A minibinder against an HRDC domain-containing protein

The binder covers a patch on an HRDC domain-containing protein from Mycobacterium interjectum, where a helix carrying basic side chains runs into a loop and a short helical stretch. Valine, proline and tyrosine give the patch a nonpolar middle, with an aspartate at one edge.

Target sequence: PQARADAAPAKSRRARGAATRCRICNNSLTTPAAIMLRRCETCAADIDEELLLRLKAWRLDVAKEQKVPAYVVFSDNTLIAIAELLPGDESALIAIPGIGARKLEQYGPDVLELVRAAR

Starting binder, 68 residues in three helices: SEAEQEAAVDEANRKMDKAEREGKYDDLGLSEEELVEKALADFRAVLEEWARERGLDPKEFLKRVFSQ

In silico complex, binder last:
């Protein structure tokens, strides 16, 4: 392999099963929040704060309508990840930890519209 | 009444939001589905307590909340 740190990640022994690593600094991630965000909680992230507020308002409306807790719709960390990564389609959205097929089907169109409208 | 149901749901959501911020659902070793079921059970428990505090039958109150 070359001298570059990011060369040949496929040759690592257990990349998928060994540890989740920060996408910014490549350090191992140990807290649930950091693992969900795929970054250290201390690494800088460019979060669209206005979109985050709109996502939280949307989540509250859904939670009230469906009479479920807001966490059941999406956790705070999932909304932060959306506001940070700005997913533009279903493939980008499902790549976010905490968004599975069921939530994508239920909420995907609304979330993608909120992201699109924020641009 | 509908106003009572809305007030109870609002209070329950505030308590659940506080619990999430305080890490109640972190590090439980549960699947996503199990966490959702736990959160729903906790939500119902908060609504039952809300009803009891006001002299309402918790089971009948929950039926009214979720029958809409």
């Amino acid at each position: 392999p070359q001298a570059r740190a990011d060369a040949a990640p496929a040759k690592s022994r257990r990349a998928r099963g060994a540890a989740t690593r920060c996408r910014i600094c490549n350090n191992s991630l140990t807290t649930p929040a950091a693992i969900m965000l795929r970054r250290c909680e201390t690494c800088a992230a460019d979060i669209d704060e206005e979109l985050l507020l709109r996502l939280k308002a949307w989540r509250l409306d859904v939670a009230k309508e469906q009479k479920v807790p807001a966490y059941v719709v999406f956790s705070d960390n999932t909304l932060i990840a959306i506001a940070e990564l700005l997913p533009g389609d279903e493939s980008a959205l499902i790549a976010i930890p905490g968004i599975g097929a069921r939530k994508l089907e239920q909420y995907g169109p609304d979330v993608l519209e909120l992201v699109r409208a924020a641009r | 009444s509908e106003a009572e149901q809305e007030a109870a749901v609002d209070e329950a959501n505030r308590k659940m939001d506080k619990a999430e911020r305080e890490g109640k659902y972190d590090d439980l070793g549960l699947s996503e589905e199990e966490l959702v079921e736990k959160a729903l059970a906790d939500f119902r428990a908060v609504l039952e307590e809300w009803a009891r505090e006001r002299g309402l039958d918790p089971k009948e109150f929950l039926k009214r909340v979720f029958s809409q």

All structures here are computed, and each change in binding reflects how a prediction rates that mutant's interface, with nothing measured.

In the starting model, the binder's first helix sets M16 against target P69 and E20 against target Y71 and S75. On its second helix, E32 pairs with target K103, L40 rests on target V68 and V72, and F43 covers the target's K67–P69 loop. V65 and F66, on the binder's third helix, meet target K67.

1. E32W, L35M and L40F together are computed to be unfavorable. All lie on the binder's second helix. Tryptophan removes the charge that paired with target K103, phenylalanine adds bulk where leucine met target V68 and V72, and methionine replaces a leucine that grazed target Y71. The mutant cannot be placed reliably on the target, so its new contacts are unknown. The starting design stays.

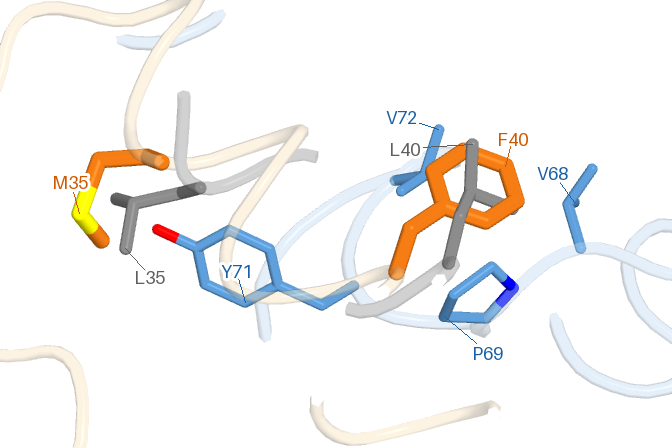
Binder edits L40F and L35M beside target V68, P69, Y71 and V72, with old side chains in gray, new ones in orange and target residues in blue. The close-ups each come from a single predicted structure, whose polar contacts are dashed; the text goes by what most predictions agree on, which may be fewer bonds.

2. The mutant carrying N13Q, V36P, W50Y and R54H is also computed to be unfavorable, and is dropped. Binder N13 only brushed target A63 and V68–A70, V36 brushed target V72, and the other two positions had no consistent contact. No dependable binding geometry emerges. A proline inside the second helix may disturb the fold, though its effect is not isolated.

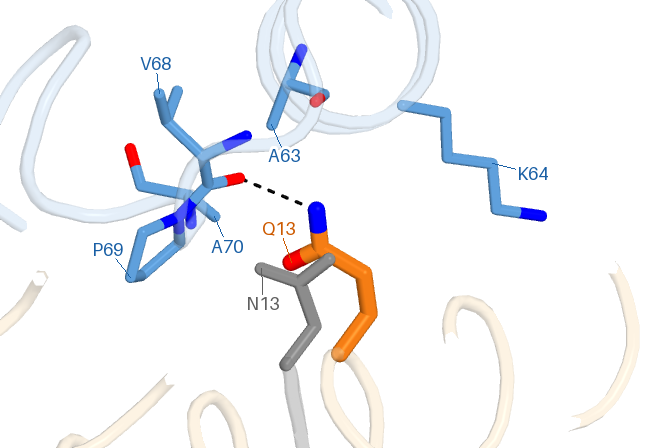
Binder edit N13Q near target A63, K64, V68, P69 and A70.

3. Combining N13Y, M16E, F43W and V65I is computed to be favorable. On the first helix, Y13 fills space that asparagine hardly reached, lying against target L60, A63, K64, V68 and P69 and hydrogen bonding to the backbone there. Binder E16 keeps methionine's contact with target P69 and adds hydrogen bonds to the backbone of A70 and Y71, plausibly because a carboxylate suits the free amides at the start of a helix. Binder W43 covers the same loop as phenylalanine did, while I65 loses a backbone hydrogen bond to target K67. Elsewhere, binder E20 gains a salt bridge to target R59, binder E32 loses its bridge to target K103, and binder L40 shifts from the target's valines to P69. Y13 and E16 look like the main contributors, but the credit cannot be divided. All four edits enter the best design so far.

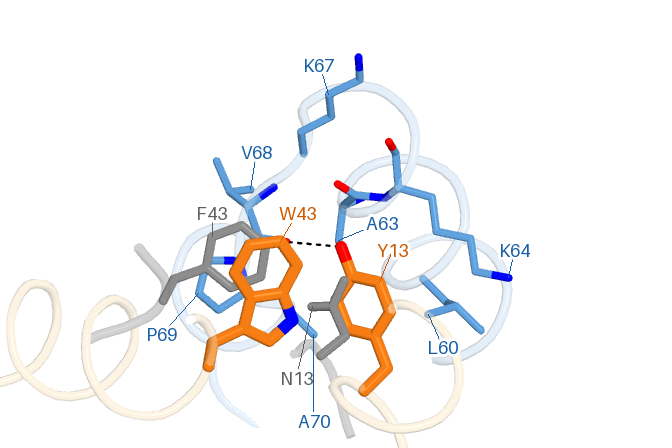
Binder edits N13Y and F43W with target L60, A63, K64 and K67–A70.

4. With D10W, E16M, A39V and I65Q, the result is computed to be strongly unfavorable. The edits remove two acids from the first helix: D10, which paired with target K64, and E16, which bonded to the target backbone. They also enlarge binder A39 against target Y71 and alter a marginal contact with target K67. The lost polar interactions are a likely cause, but the new complex is too uncertain to confirm it. Nothing is kept.

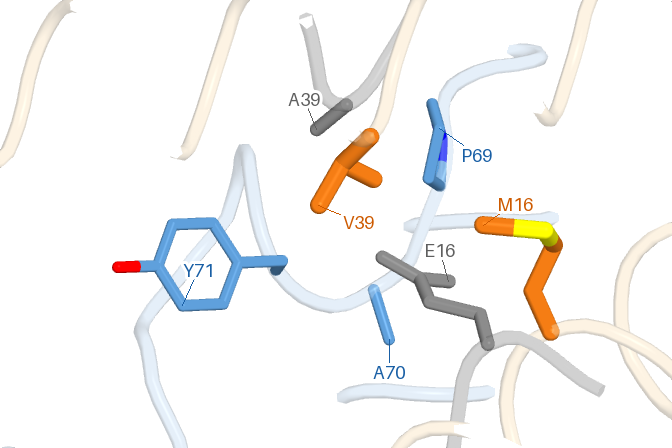
Binder edits E16M and A39V beside target P69, A70 and Y71.

5. E16F, E20N, A39F and I65W are computed to be highly unfavorable as a set, and are discarded. A phenylalanine side chain cannot make binder E16's hydrogen bonds, and asparagine lacks the charge that E20 offered target R59. Large rings also arrive where the binder met target Y71 and K67. Crowding could add to the polar losses, although there is no reliable pose to inspect.

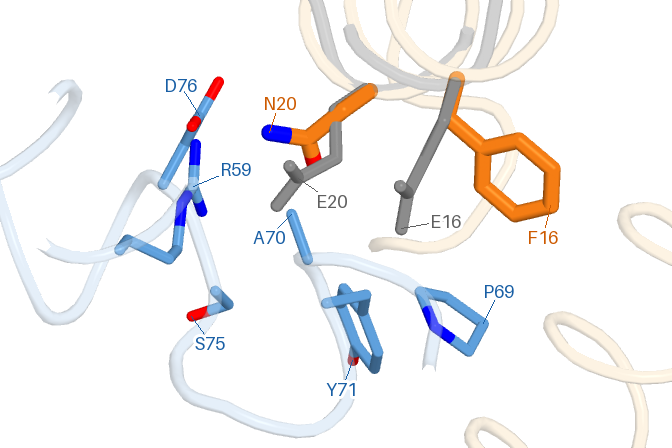
Binder edits E20N and E16F, overlaid on the earlier design's pose, with target R59, P69, A70, Y71 and D76.

6. E20L alone is computed to be strongly unfavorable. This first-helix glutamate paired with target R59, lay against Y71 and hydrogen bonded to the backbone of D76. Leucine offers only nonpolar contact, and the mutant has no well-defined placement. The inference is that the glutamate's polar interactions are worth more than any repulsion from target D76, and E20 remains.

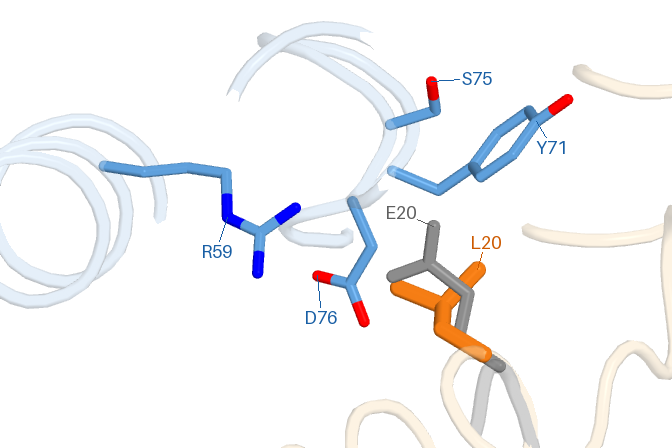
Binder edit E20L, overlaid on the earlier design's pose, with target R59, Y71, S75 and D76.

7. The combination of Y13L, W43L and I65Y is computed to be very unfavorable. Binder Y13 and W43 both lay against target V68 and P69, while I65 only skimmed target K67. Leucines probably cover the loop less fully, and they have no hydroxyl to offer its backbone. The prediction leaves the new contacts unresolved, and the edits are dropped.

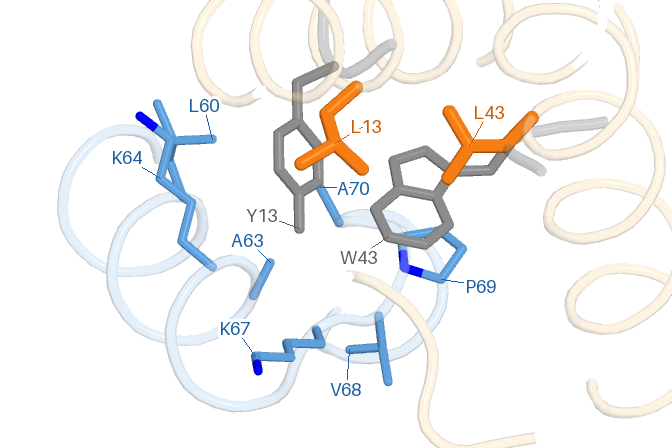
Binder edits Y13L and W43L, overlaid on the earlier design's pose, with target L60, A63, K64 and K67–A70.

8. D17E is computed to be unfavorable. The aspartate, on the binder's first helix, sits close to the like charge of target D76, whereas the longer glutamate makes no lasting target contact. Separating two acids might be expected to help, so the contacts do not explain this result. D17 stays.

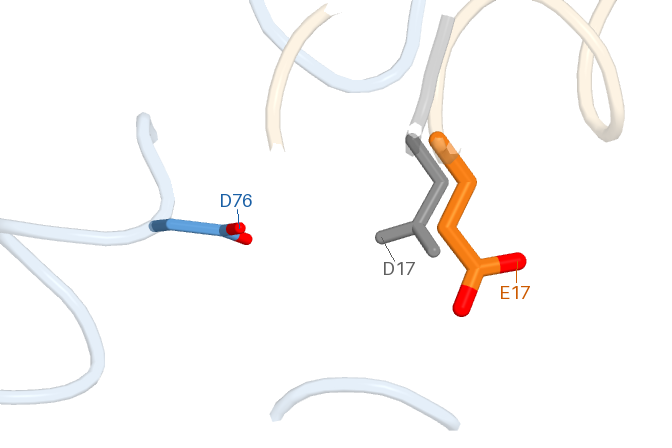
Binder edit D17E near target D76.

9. Making Y13K, E16M, E20Q and W43F together is computed to be strongly unfavorable. The first helix gives up its ring against the target's helix and loop, its carboxylate at target A70 and Y71, and its charge opposite target R59. The second helix's ring over the loop also shrinks. Any of these could explain why no trustworthy complex is predicted, and none carries forward.

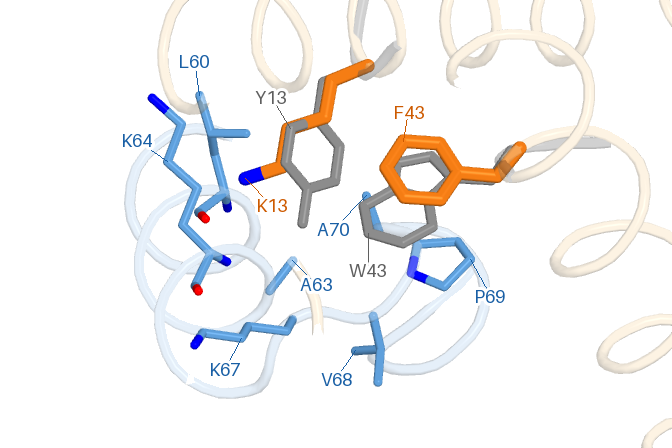
Binder edits Y13K and W43F, overlaid on the earlier design's pose, with target L60, A63, K64 and K67–A70.

10. The D26E, A39L and L40M mutant is computed to be unfavorable. On the second helix, L39 extends alanine's contact with target Y71 to P69 and V72, and M40 reaches target V68 as well as P69. However, binder E20 loses its salt bridge to target R59, binder L35 comes off target Y71, and loop position 26 no longer brushes target N77. The added bulk may displace more useful neighboring contacts. The best design so far is unchanged.

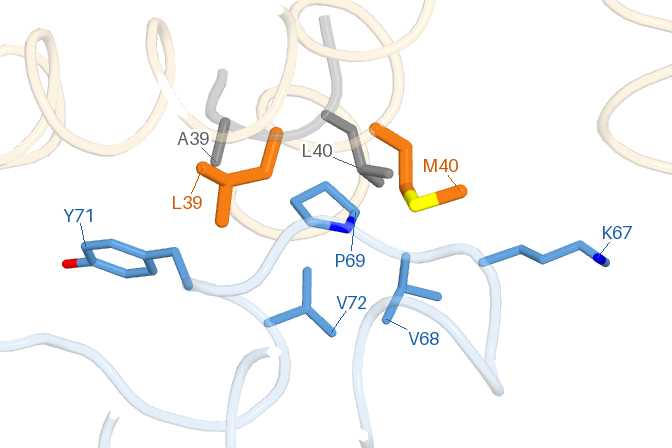
Binder edits A39L and L40M with target K67, V68, P69, Y71 and V72.

11. Q5I, Y13K, E16M and W43F are computed to be highly unfavorable, and are set aside. Binder Q5 had no regular target contact, but the other three residues gripped the stretch around target P69. The binder's placement becomes uncertain even with E20 intact, which suggests that this acid cannot hold the interface by itself.

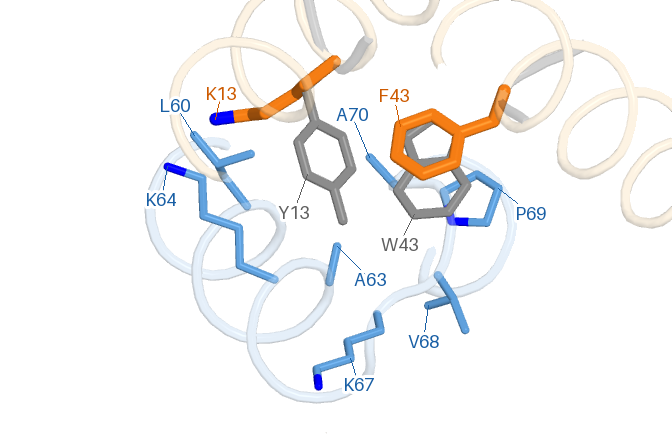
Target L60, A63, K64 and K67–A70 around binder edits Y13K and W43F, overlaid on the earlier design's pose.

12. The single edit L35H is computed to be strongly unfavorable. Leucine on the second helix rested against target Y71, and with histidine the binder finds no convincing pose. A rigid, polar ring may fit this spot poorly, but the old contact hardly explains so large an effect. The edit is rejected.

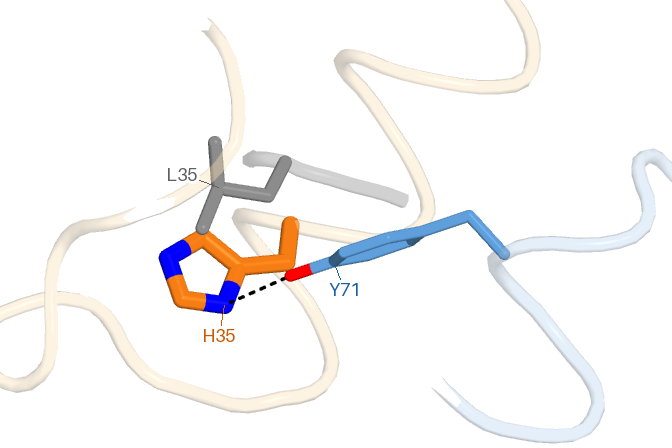
Binder edit L35H beside target Y71.

13. Together, Y13M, E16M, E20Q and I65V are computed to be very unfavorable. The methionines lack the groups with which binder Y13 and E16 bonded to the target backbone, and glutamine cannot form the salt bridge to target R59. Position 65, near target K67, simply regains its starting valine. The first-helix edits are the likelier cause, though the new contacts cannot be read. None is retained.

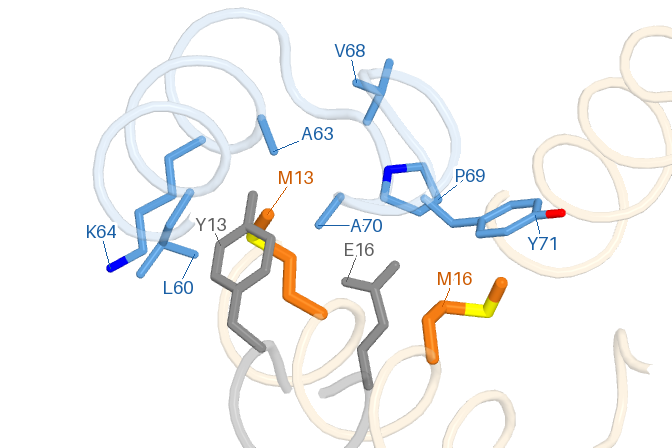
Binder edits Y13M and E16M with target L60, A63, K64 and V68–Y71.

14. The mutant with E16Y, L40F, W43Y and Q68W is computed to be strongly unfavorable. Binder positions 16, 40 and 43 all touched target P69, and the terminal Q68 grazed target K67. New rings around the proline may crowd it, and the carboxylate that bonded to the adjoining backbone is gone. With no reliable complex this remains an inference, and the mutant is dropped.

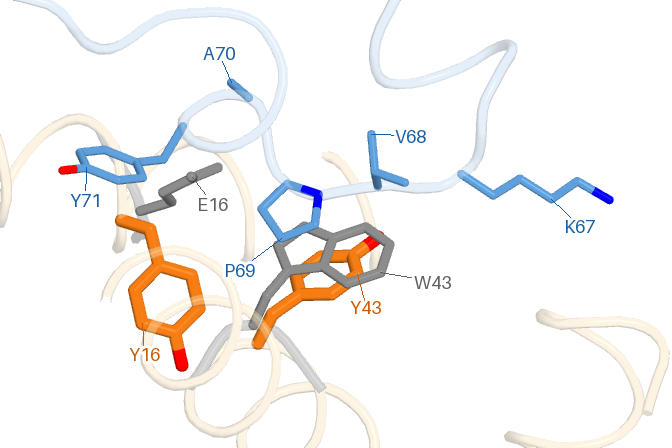
Binder edits E16Y and W43Y, overlaid on the earlier design's pose, with target K67–Y71.

15. V9L is computed to be favorable. Neither valine nor leucine at this first-helix position makes a consistent target contact, although D26 in the binder's loop gains a hydrogen bond to target N77. The effect seems indirect, perhaps because leucine suits a helix better than valine does. L9 joins the best design so far.

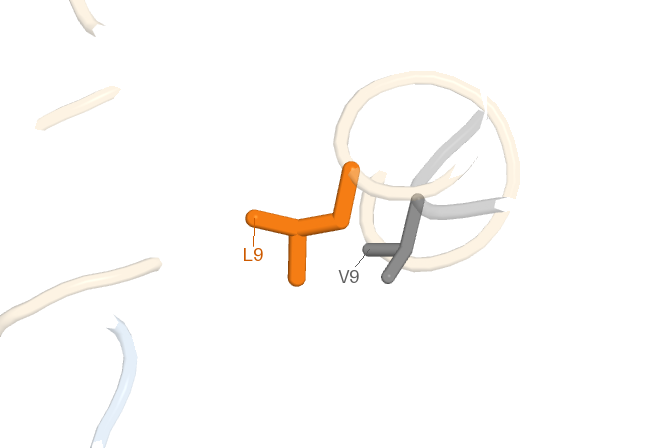
Binder edit V9L, with no target residue near enough to be drawn.

16. D27Y, L35V and F66M are computed to be essentially neutral. In the binder's loop, Y27 settles against target P32, which aspartate only grazed. Binder V35 still meets target Y71, and M66 still meets target K67. These positions appear to allow some variation, unless gains and losses cancel. The edits are not adopted.

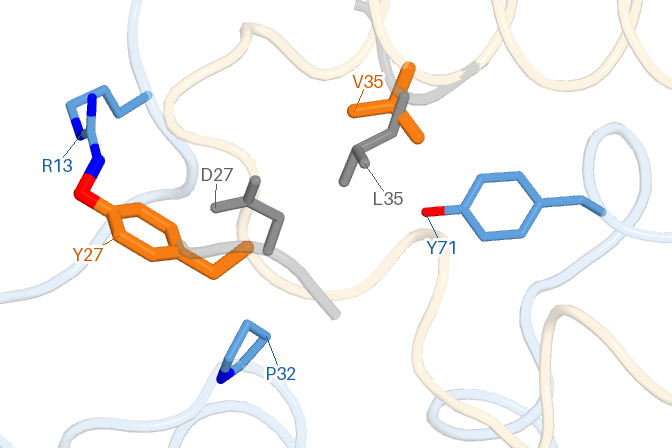
Binder edits D27Y and L35V with target R13, P32 and Y71.

17. The set E4L, L35K and V36M is computed to be favorable, and is kept. On the second helix, M36 lies against target Y71 and V72, which the shorter valine scarcely reached. Binder K35 preserves leucine's contact with target Y71, presumably through its aliphatic stem, and binder E32 gains a hydrogen bond to that tyrosine. Position 4 on the first helix stays out of steady contact. Fuller enclosure of the tyrosine is a reasonable explanation, but no one edit can claim the gain.

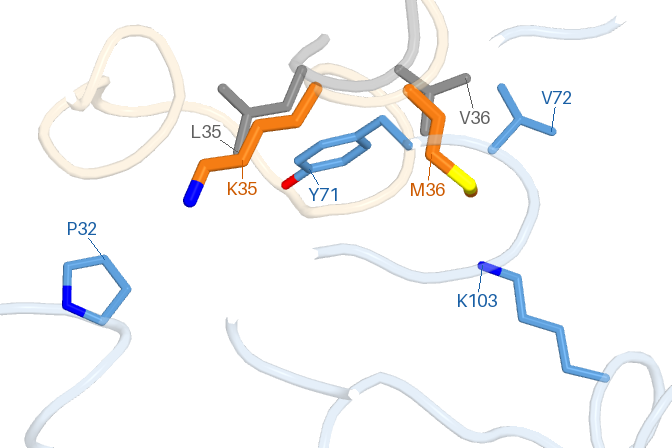
Binder edits V36M and L35K with target P32, Y71, V72 and K103.

Mutant 17 is the best design overall, with predicted binding far better than at the start. It carries E4L, V9L, N13Y, M16E, L35K, V36M, F43W and V65I.

Final binder: SEALQEAALDEAYRKEDKAEREGKYDDLGLSEEEKMEKALADWRAVLEEWARERGLDPKEFLKRIFSQ

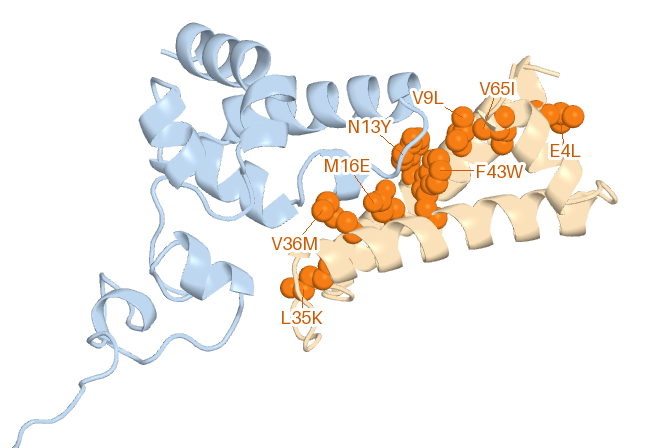
The final complex, with the target in pale blue, the binder in pale orange and side chains that differ from the start as orange spheres.

The predictions favor a binder that covers the target's K67–V72 stretch while hydrogen bonding to its exposed backbone. On the binder's first helix, that means tyrosine at 13 where the target's helix meets its loop, glutamate at 16 for the backbone of target A70 and Y71, and glutamate at 20 for target R59 and the D76 backbone. Of these, only position 20 is tested alone. Binder D10 and D26 add polar contacts with target K64 and N77.

On the second helix, the favored design has tryptophan at 43 over the target loop, leucine at 40 on target P69, and methionine at 36 with a small alanine at 39 around target Y71. Binder position 35 accommodates leucine and, alongside other edits, valine or lysine. Leucine at 9 is preferred to valine despite having no steady target contact.

The predictions disfavor leucine at binder position 20, histidine at 35 and glutamate at 17. On the less direct evidence of combined edits, they also argue against replacing Y13, E16 or W43, adding bulk at 39 or 40, and putting proline in the second helix.